The target is the alkaline proteinase inhibitor/outer membrane lipoprotein Omp19 domain-containing protein from Histidinibacterium lentulum.

Target sequence: MAQPVAGAPPQGTAPAPASLQERLSGSRLDLREQGGDAEPMTMLLNADGTSQTSVAGLTLTARWQATGDQLCQTDVRFMGMPSDDPSPQCVRVAVSGDRITMTGPGSDGDPETMTGTITPL

Starting minibinder: GFRFFGASSFARPRGPLGRALSALSGPEEAVFSYGGASVVLVVEDPDDPDDPDAVRVRYRRRDDPDRAVLATVRTAEEFAAALRRAAAELAR

A model of the two together, with the target as the first chain:
């Protein structure tokens, strides 16, 4: 009985990313909150592990990391002010092709969902 | 994303700044260090029918809730300037 051996991927197509970290590194996310009059949000997820989020002129910067199906940010600065909360700020992420969905708790405790697109930086 | 404002802080936001702050909000209070103060940012009910773009913000000292600065702001620039001014005042 032969052991299974993975063949090389076909030439001419890029391999699928091995992880959420690899998929999102060096990307721009253009996101909108579901429902109502949503403000467009842009996230830059730089390959050096830094991020910038912009919405209506508000700016957050952070360190980012994706593990499993979660995208987490630490060392958050809002409008240049450091957060006193050392806890990672995490959302659950689903990716399908160039589409992304992010889900985290809203201000009233109900889950909030943002959806959008992934493009290379 | 981020959880930067208290869970009880919002009515239905009507302007771009209020909607953006709502999108950044989670259920726990936002606490920042600025100018030597620990400042809690509370976005209060923006329900003013004569000024739907306005956002009312209460910046309060974490260790002394009676020390607070109130501001009404309409843009990210006004928000940031009011925060810096409030943090400087609360650091005394």
């Amino acid at each position: 009985m032969a052991q299974p051996v993975a063949g090389a991927p076909p030439q001419g197509t890029a391999p699928a990313p091995a992880s959420l970290q690899e998929r999102l590194s060096g990307s721009r996310l253009d996101l909108r909150e579901q429902g109502g009059d949503a403000e467009p949000m842009t996230m830059l997820l730089n390959a050096d592990g830094t991020s910038q989020t912009s919405v209506a002129g508000l700016t957050l910067t952070a360190r980012w990391q994706a593990t499993g199906d979660q995208l987490c940010q630490t060392d958050v600065r809002f409008m240049g002010m450091p957060s006193d909360d050392p806890s990672p700020q995490c959302v659950r992420v689903a990716v399908s092709g160039d589409r992304i969905t992010m889900t985290g708790p809203g201000s009233d405790g109900d889950p909030e969902t943002m959806t959008g697109t992934i493009t290379p930086l | 994303g981020f959880r930067f404002f208290g869970a009880s802080s919002f009515a239905r936001p009507r302007g771009p700044l209020g909607r953006a702050l709502s999108a950044l909000s989670g259920p726990e209070e936002a606490v920042f260090s600025y100018g030597g103060a620990s400042v809690v940012l509370v976005v209060e009910d923006p329900d003013d029918p004569d000024d739907p773009d306005a956002v009312r913000v209460r910046y309060r000292r974490r260790d002394d809730p009676d020390r607070a600065v109130l501001a009404t702001v309409r843009t990210a620039e006004e928000f940031a300037a009011a925060l810096r001014r409030a943090a400087a005042e609360l650091a005394r």

All structures and effects described here are computed predictions, and none has been confirmed by experiment.

The first mutant, G1->Q/S25->H, has a strongly negative predicted effect relative to the starting binder, our initial template. Both positions are in loops: G1 grazes target V91, and S25 lies lightly against target P105, G106 and S107. Q1 finds no stable partner, while H25 hydrogen-bonds to target E33 and rests against E112. Meanwhile, binder F4 loses target V76 and binder P27 loses target P105, so the new contacts may come at the expense of more useful packing.

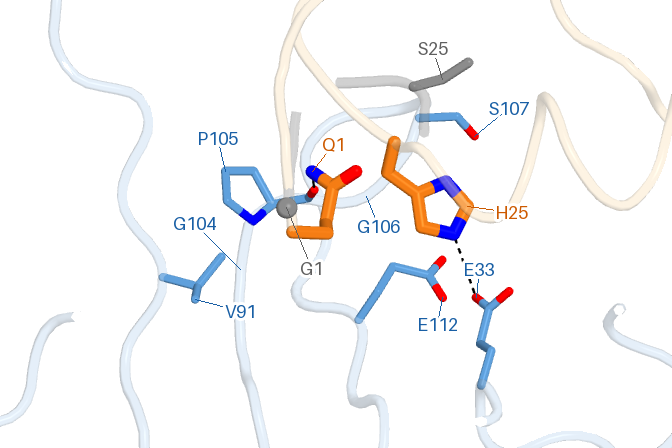
G1->Q/S25->H, with old side chains in gray, new ones in orange, and target residues including E33, V91, P105 and E112 in blue. These views use one predicted model apiece and draw its polar contacts as dashes; the description keeps to bonds found in a majority of the models.

With F2->L/R3->K, predicted affinity falls. Binder position 2 leaves target Q73 for V91, G104, E112 and M114, and binder K3 makes a backbone hydrogen bond with target P105, where R3 only packed. The binder shifts, taking its F4 off target L60 and V76 and its F5 off target F78. New backbone hydrogen bonds at the N-terminus apparently do not repay that hydrophobic loss.

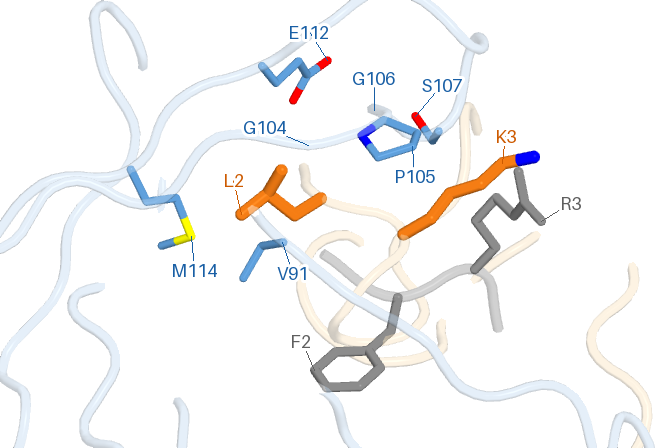
F2->L/R3->K near target V91, P105, E112 and M114, with the old binder superposed on the new pose.

A7->F/V31->T is predicted to be beneficial and becomes the template. In the binder's N-terminal loop, A7 only brushes target S107, whereas F7 packs against target F78. On the first strand, T31 keeps the valine's backbone hydrogen bond and packing with target D84. Binder F4 also gains target Q73, and binder F5 gains target L60 and V76. A fuller aromatic cluster is a plausible explanation, but the two mutations arrive together and neither can be credited alone.

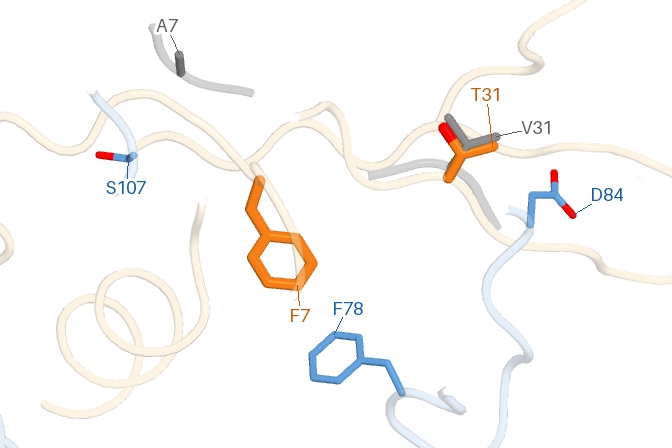
A7->F/V31->T with target F78, D84 and S107.

On this new template, A23->L lowers predicted affinity. The alanine, in the binder's first helix, just reaches target E33 and M41; leucine packs against both and adds M114. Binder P27 loses target P105, however, which suggests that the extra bulk disturbs the loop following the helix.

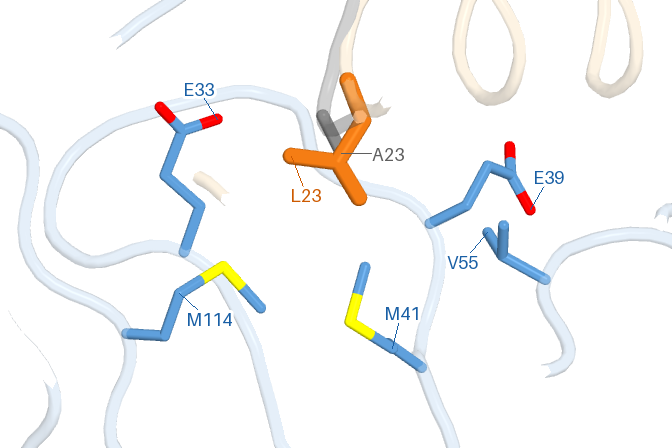
A23->L among target E33, M41 and M114.

G26->Q/P27->N is predicted to be strongly deleterious. In the template, G26 skims the target's P105 to S107 segment and P27 rests on target P105. The mutant cannot be placed reliably on the target, so its contacts cannot be read. Glycine permits unusual backbone angles and proline restricts them, so replacing both may undo the shape of this binder loop.

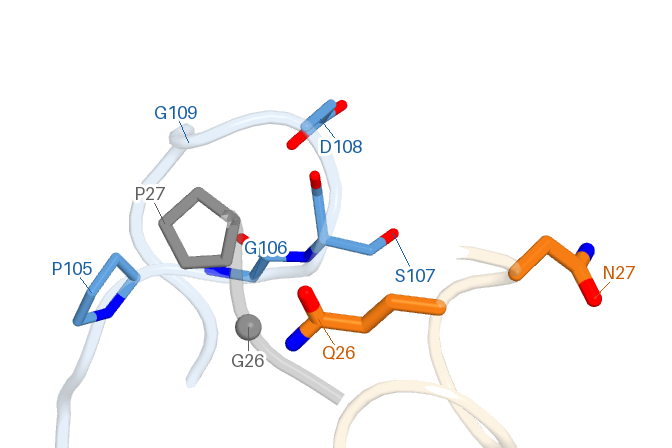
G26->Q/P27->N superposed on the earlier pose, beside target P105 to G109.

Predicted affinity falls steeply for P27->Y/F32->K. Binder P27 had contacted target P105, and F32, on the binder's first strand, had lain against target F78, M81 and P82. Neither replacement holds a consistent contact. The pose moves, and binder F2 and F4 lose hydrophobic partners too. Lysine seems a poor match for so nonpolar a patch, although the missing proline may share the blame.

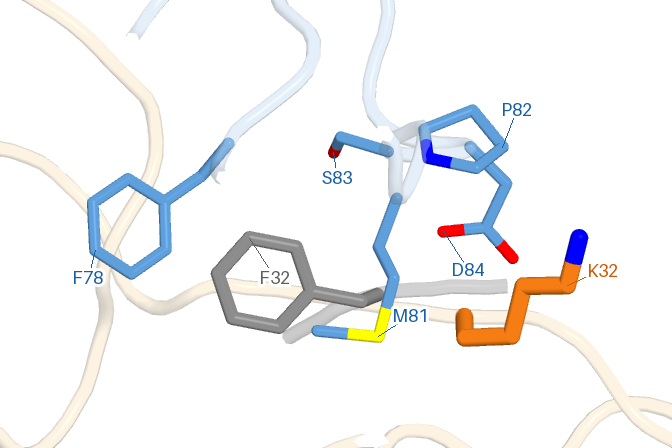
F32->K with target F78, M81 and P82.

For F4->Q/F32->E, the predicted effect is strongly negative. Binder F4 spans target L60, Q73, V76 and Q89, of which glutamine keeps only Q89. Binder E32 gives up the ring's hydrophobic contacts and puts a negative charge near target D85. Binder F2, F7 and P27 also lose contacts. Lost packing and charge repulsion probably both contribute, in proportions this pair cannot reveal.

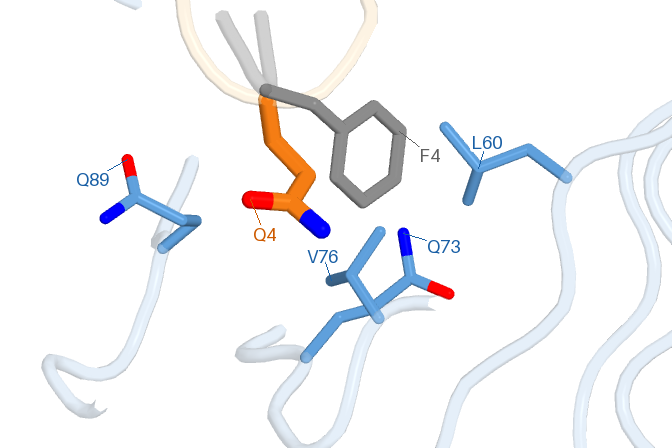
F4->Q with target L60, Q73, V76 and Q89.

G26->P causes a large fall in predicted affinity. Proline loses the glycine's light contact with target P105 to S107, and the binder's N-terminal loop rearranges: F2 leaves target M41, F4 and F5 leave target V76, and F5 picks up target M41 and T53. As a single mutation, this argues more directly that position 26 needs glycine's small size or backbone freedom.

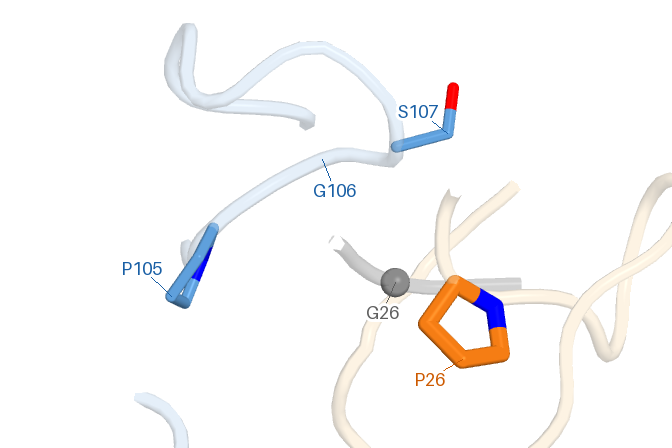
G26->P beside target P105, G106 and S107.

The mutant L17->G/R62->K is predicted to be highly deleterious. L17, in the binder's first helix, packs against target L58, while the loop residue R62 only grazes target D84. No dependable binding mode emerges for the mutant. Glycine removes a hydrophobic contact and tends to destabilize helices, making it the likelier culprit, but its effect is not separated from that of the conservative lysine substitution.

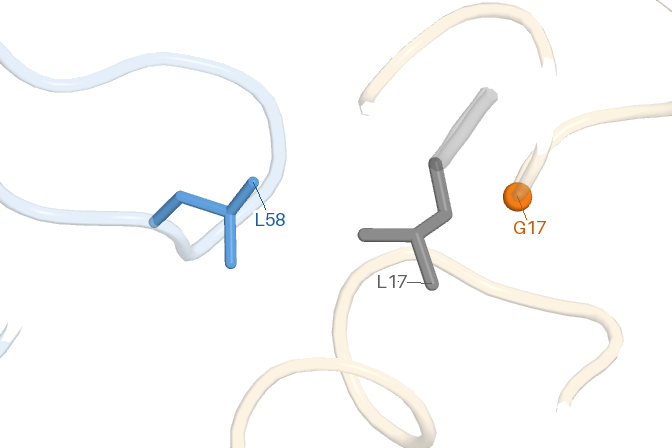
L17->G opposite target L58.

S33->F has a strongly negative predicted effect. This serine on the binder's first strand pairs its backbone with target P82 and also hydrogen-bonds to target D84. Phenylalanine keeps the backbone pairing but merely packs against D84, and binder F5 loses target V76. A small hydroxyl-bearing side chain appears to suit the neighboring carboxylate much better than a bulky ring does.

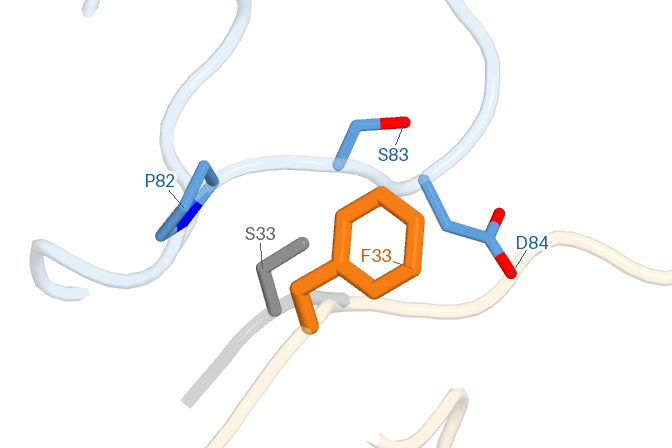
S33->F alongside target P82, S83 and D84.

With F4->W, predicted affinity falls. Tryptophan retains target L60, Q73 and Q89 but exchanges V76 for M43. Nearby, binder F5 loses target V76 and binder F7 loses target F78. The larger ring seems to find room by unsettling its aromatic neighbors.

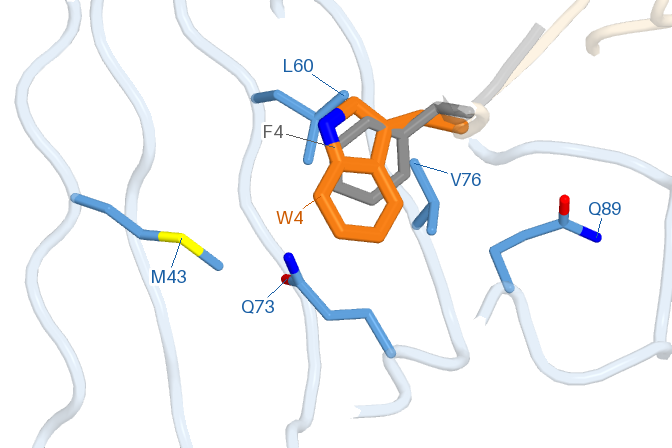
F4->W among target M43, L60, Q73, V76 and Q89.

With L83->F, predicted affinity rises, and the mutation joins A7->F/V31->T in the template. From the binder's second helix, both leucine and phenylalanine contact target M81, but in the mutant binder R84 and A87 close in on that methionine as well. Aromatic rings pack well against methionine sulfur, and a snugger enclosure of M81 plausibly outweighs the loss of a backbone hydrogen bond from binder S33 to target D84.

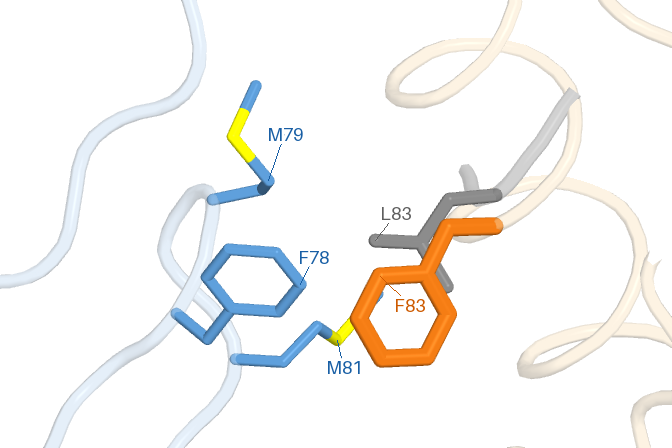
L83->F with target F78, M79 and M81.

Against the updated template, F4->P/A81->R is predicted to be deleterious. Binder F4 here contacts target L60 and Q73; proline keeps Q73 and reaches V76 and Q89, but leaves L60. Position 81, in the binder's second helix, has no persistent target contact as either residue. Binder S33 regains its backbone bond to target D84, yet binder R3 and P27 lose target P105 and binder L24 loses target L58. Proline may be reshaping the N-terminal loop, though an indirect effect of the arginine cannot be excluded.

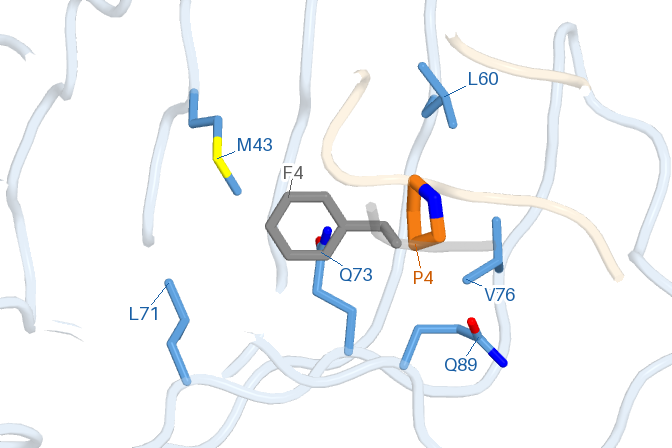
F4->P near target L60, Q73, V76 and Q89.

S25->N/Y34->M sharply lowers predicted affinity. Of the serine's glancing contacts with target P105 to S107, asparagine keeps only S107, while binder M34 packs against target M81 as the tyrosine did. Binder F83 gains target M79, but binder F5 and L21 both come off target F78, and binder P27 comes off target P105. The local changes look too modest to explain the fall, so these wider losses may matter more.

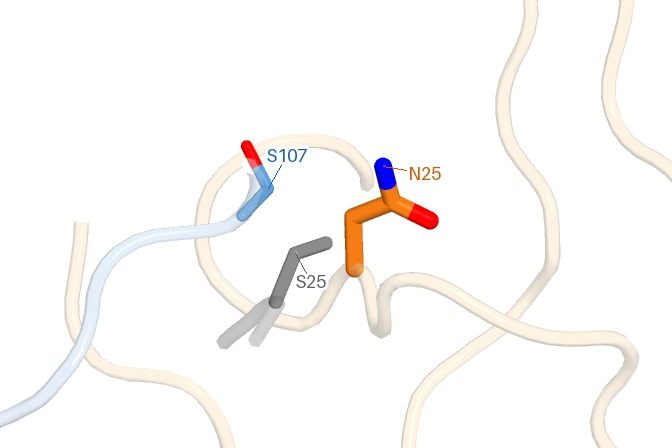
S25->N next to target S107.

The predicted effect of S25->V is strongly negative. Valine makes no lasting contact where serine brushed the target, and binder P27 again loses target P105, although binder F4 gains target M41. Histidine, asparagine and valine at position 25 all accompany that same loss, which suggests that the loop has little room for anything larger than serine. Only valine shows this without a second mutation.

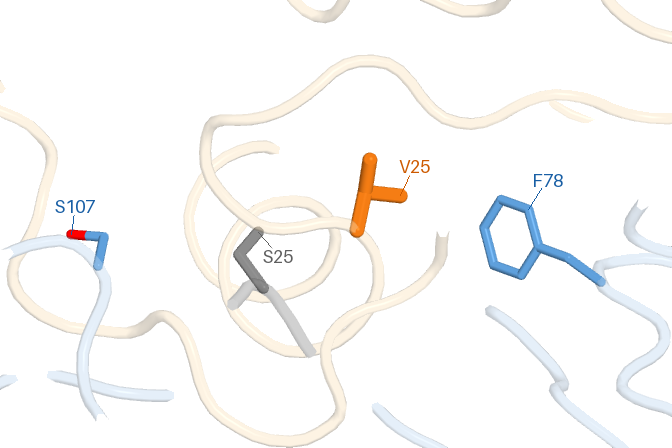
S25->V with target F78 and S107.

F79->H is predicted to be severely deleterious. From the binder's second helix, F79 sits among target L58, F78 and M79, and with histidine there the complex has no trustworthy arrangement. Histidine is still a flat ring, but a smaller and more polar one, so hydrophobicity is probably what this site requires.

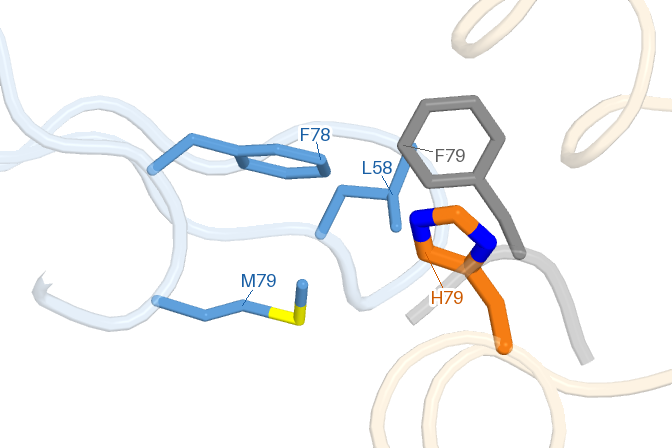
F79->H among target L58, F78 and M79.

The best design overall carries A7->F/V31->T/L83->F. Its predicted affinity is higher than that of the starting binder, and its interface is modelled with confidence.

Final sequence: GFRFFGFSSFARPRGPLGRALSALSGPEEATFSYGGASVVLVVEDPDDPDDPDAVRVRYRRRDDPDRAVLATVRTAEEFAAAFRRAAAELAR

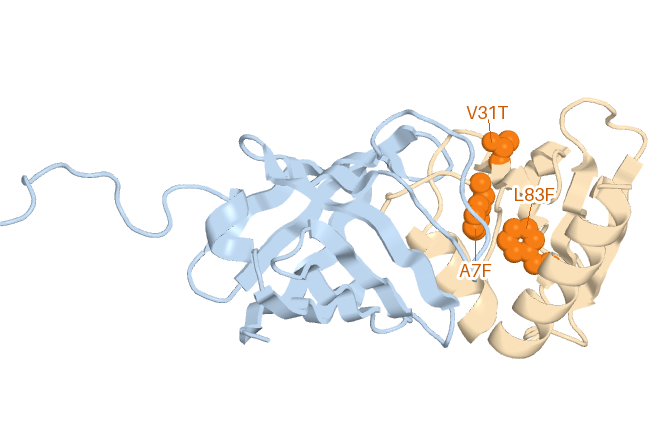
The whole final complex, with the target in pale blue, the binder in pale orange and the side chains of A7->F/V31->T/L83->F as orange spheres.

For this target, the predictions favor a binder that covers the hydrophobic surface formed by target V55, L58, L60, F78, M79 and M81. On the binder, that means leucines at 17, 21 and 24 in the first helix, and phenylalanines at 4 and 5 in the N-terminal loop, at 32 on the first strand and at 79 and 83 in the second helix. F7 and T31 are favored as a pair, although F7 holds no steady target contact in the final model. The polar part of the interface pairs the backbone of binder 31 and 33 with target D84 and P82, with serine preferred to phenylalanine at 33. Binder R19 adds a salt bridge to target E39, whose contribution is untested.

The predictions also favor keeping the binder's compact S25, G26 and P27 loop against target P105. They disfavor extra bulk at binder positions 4, 23, 25 and 33, polar or charged replacements for the interface phenylalanines, and new peripheral contacts gained at the cost of existing hydrophobic packing.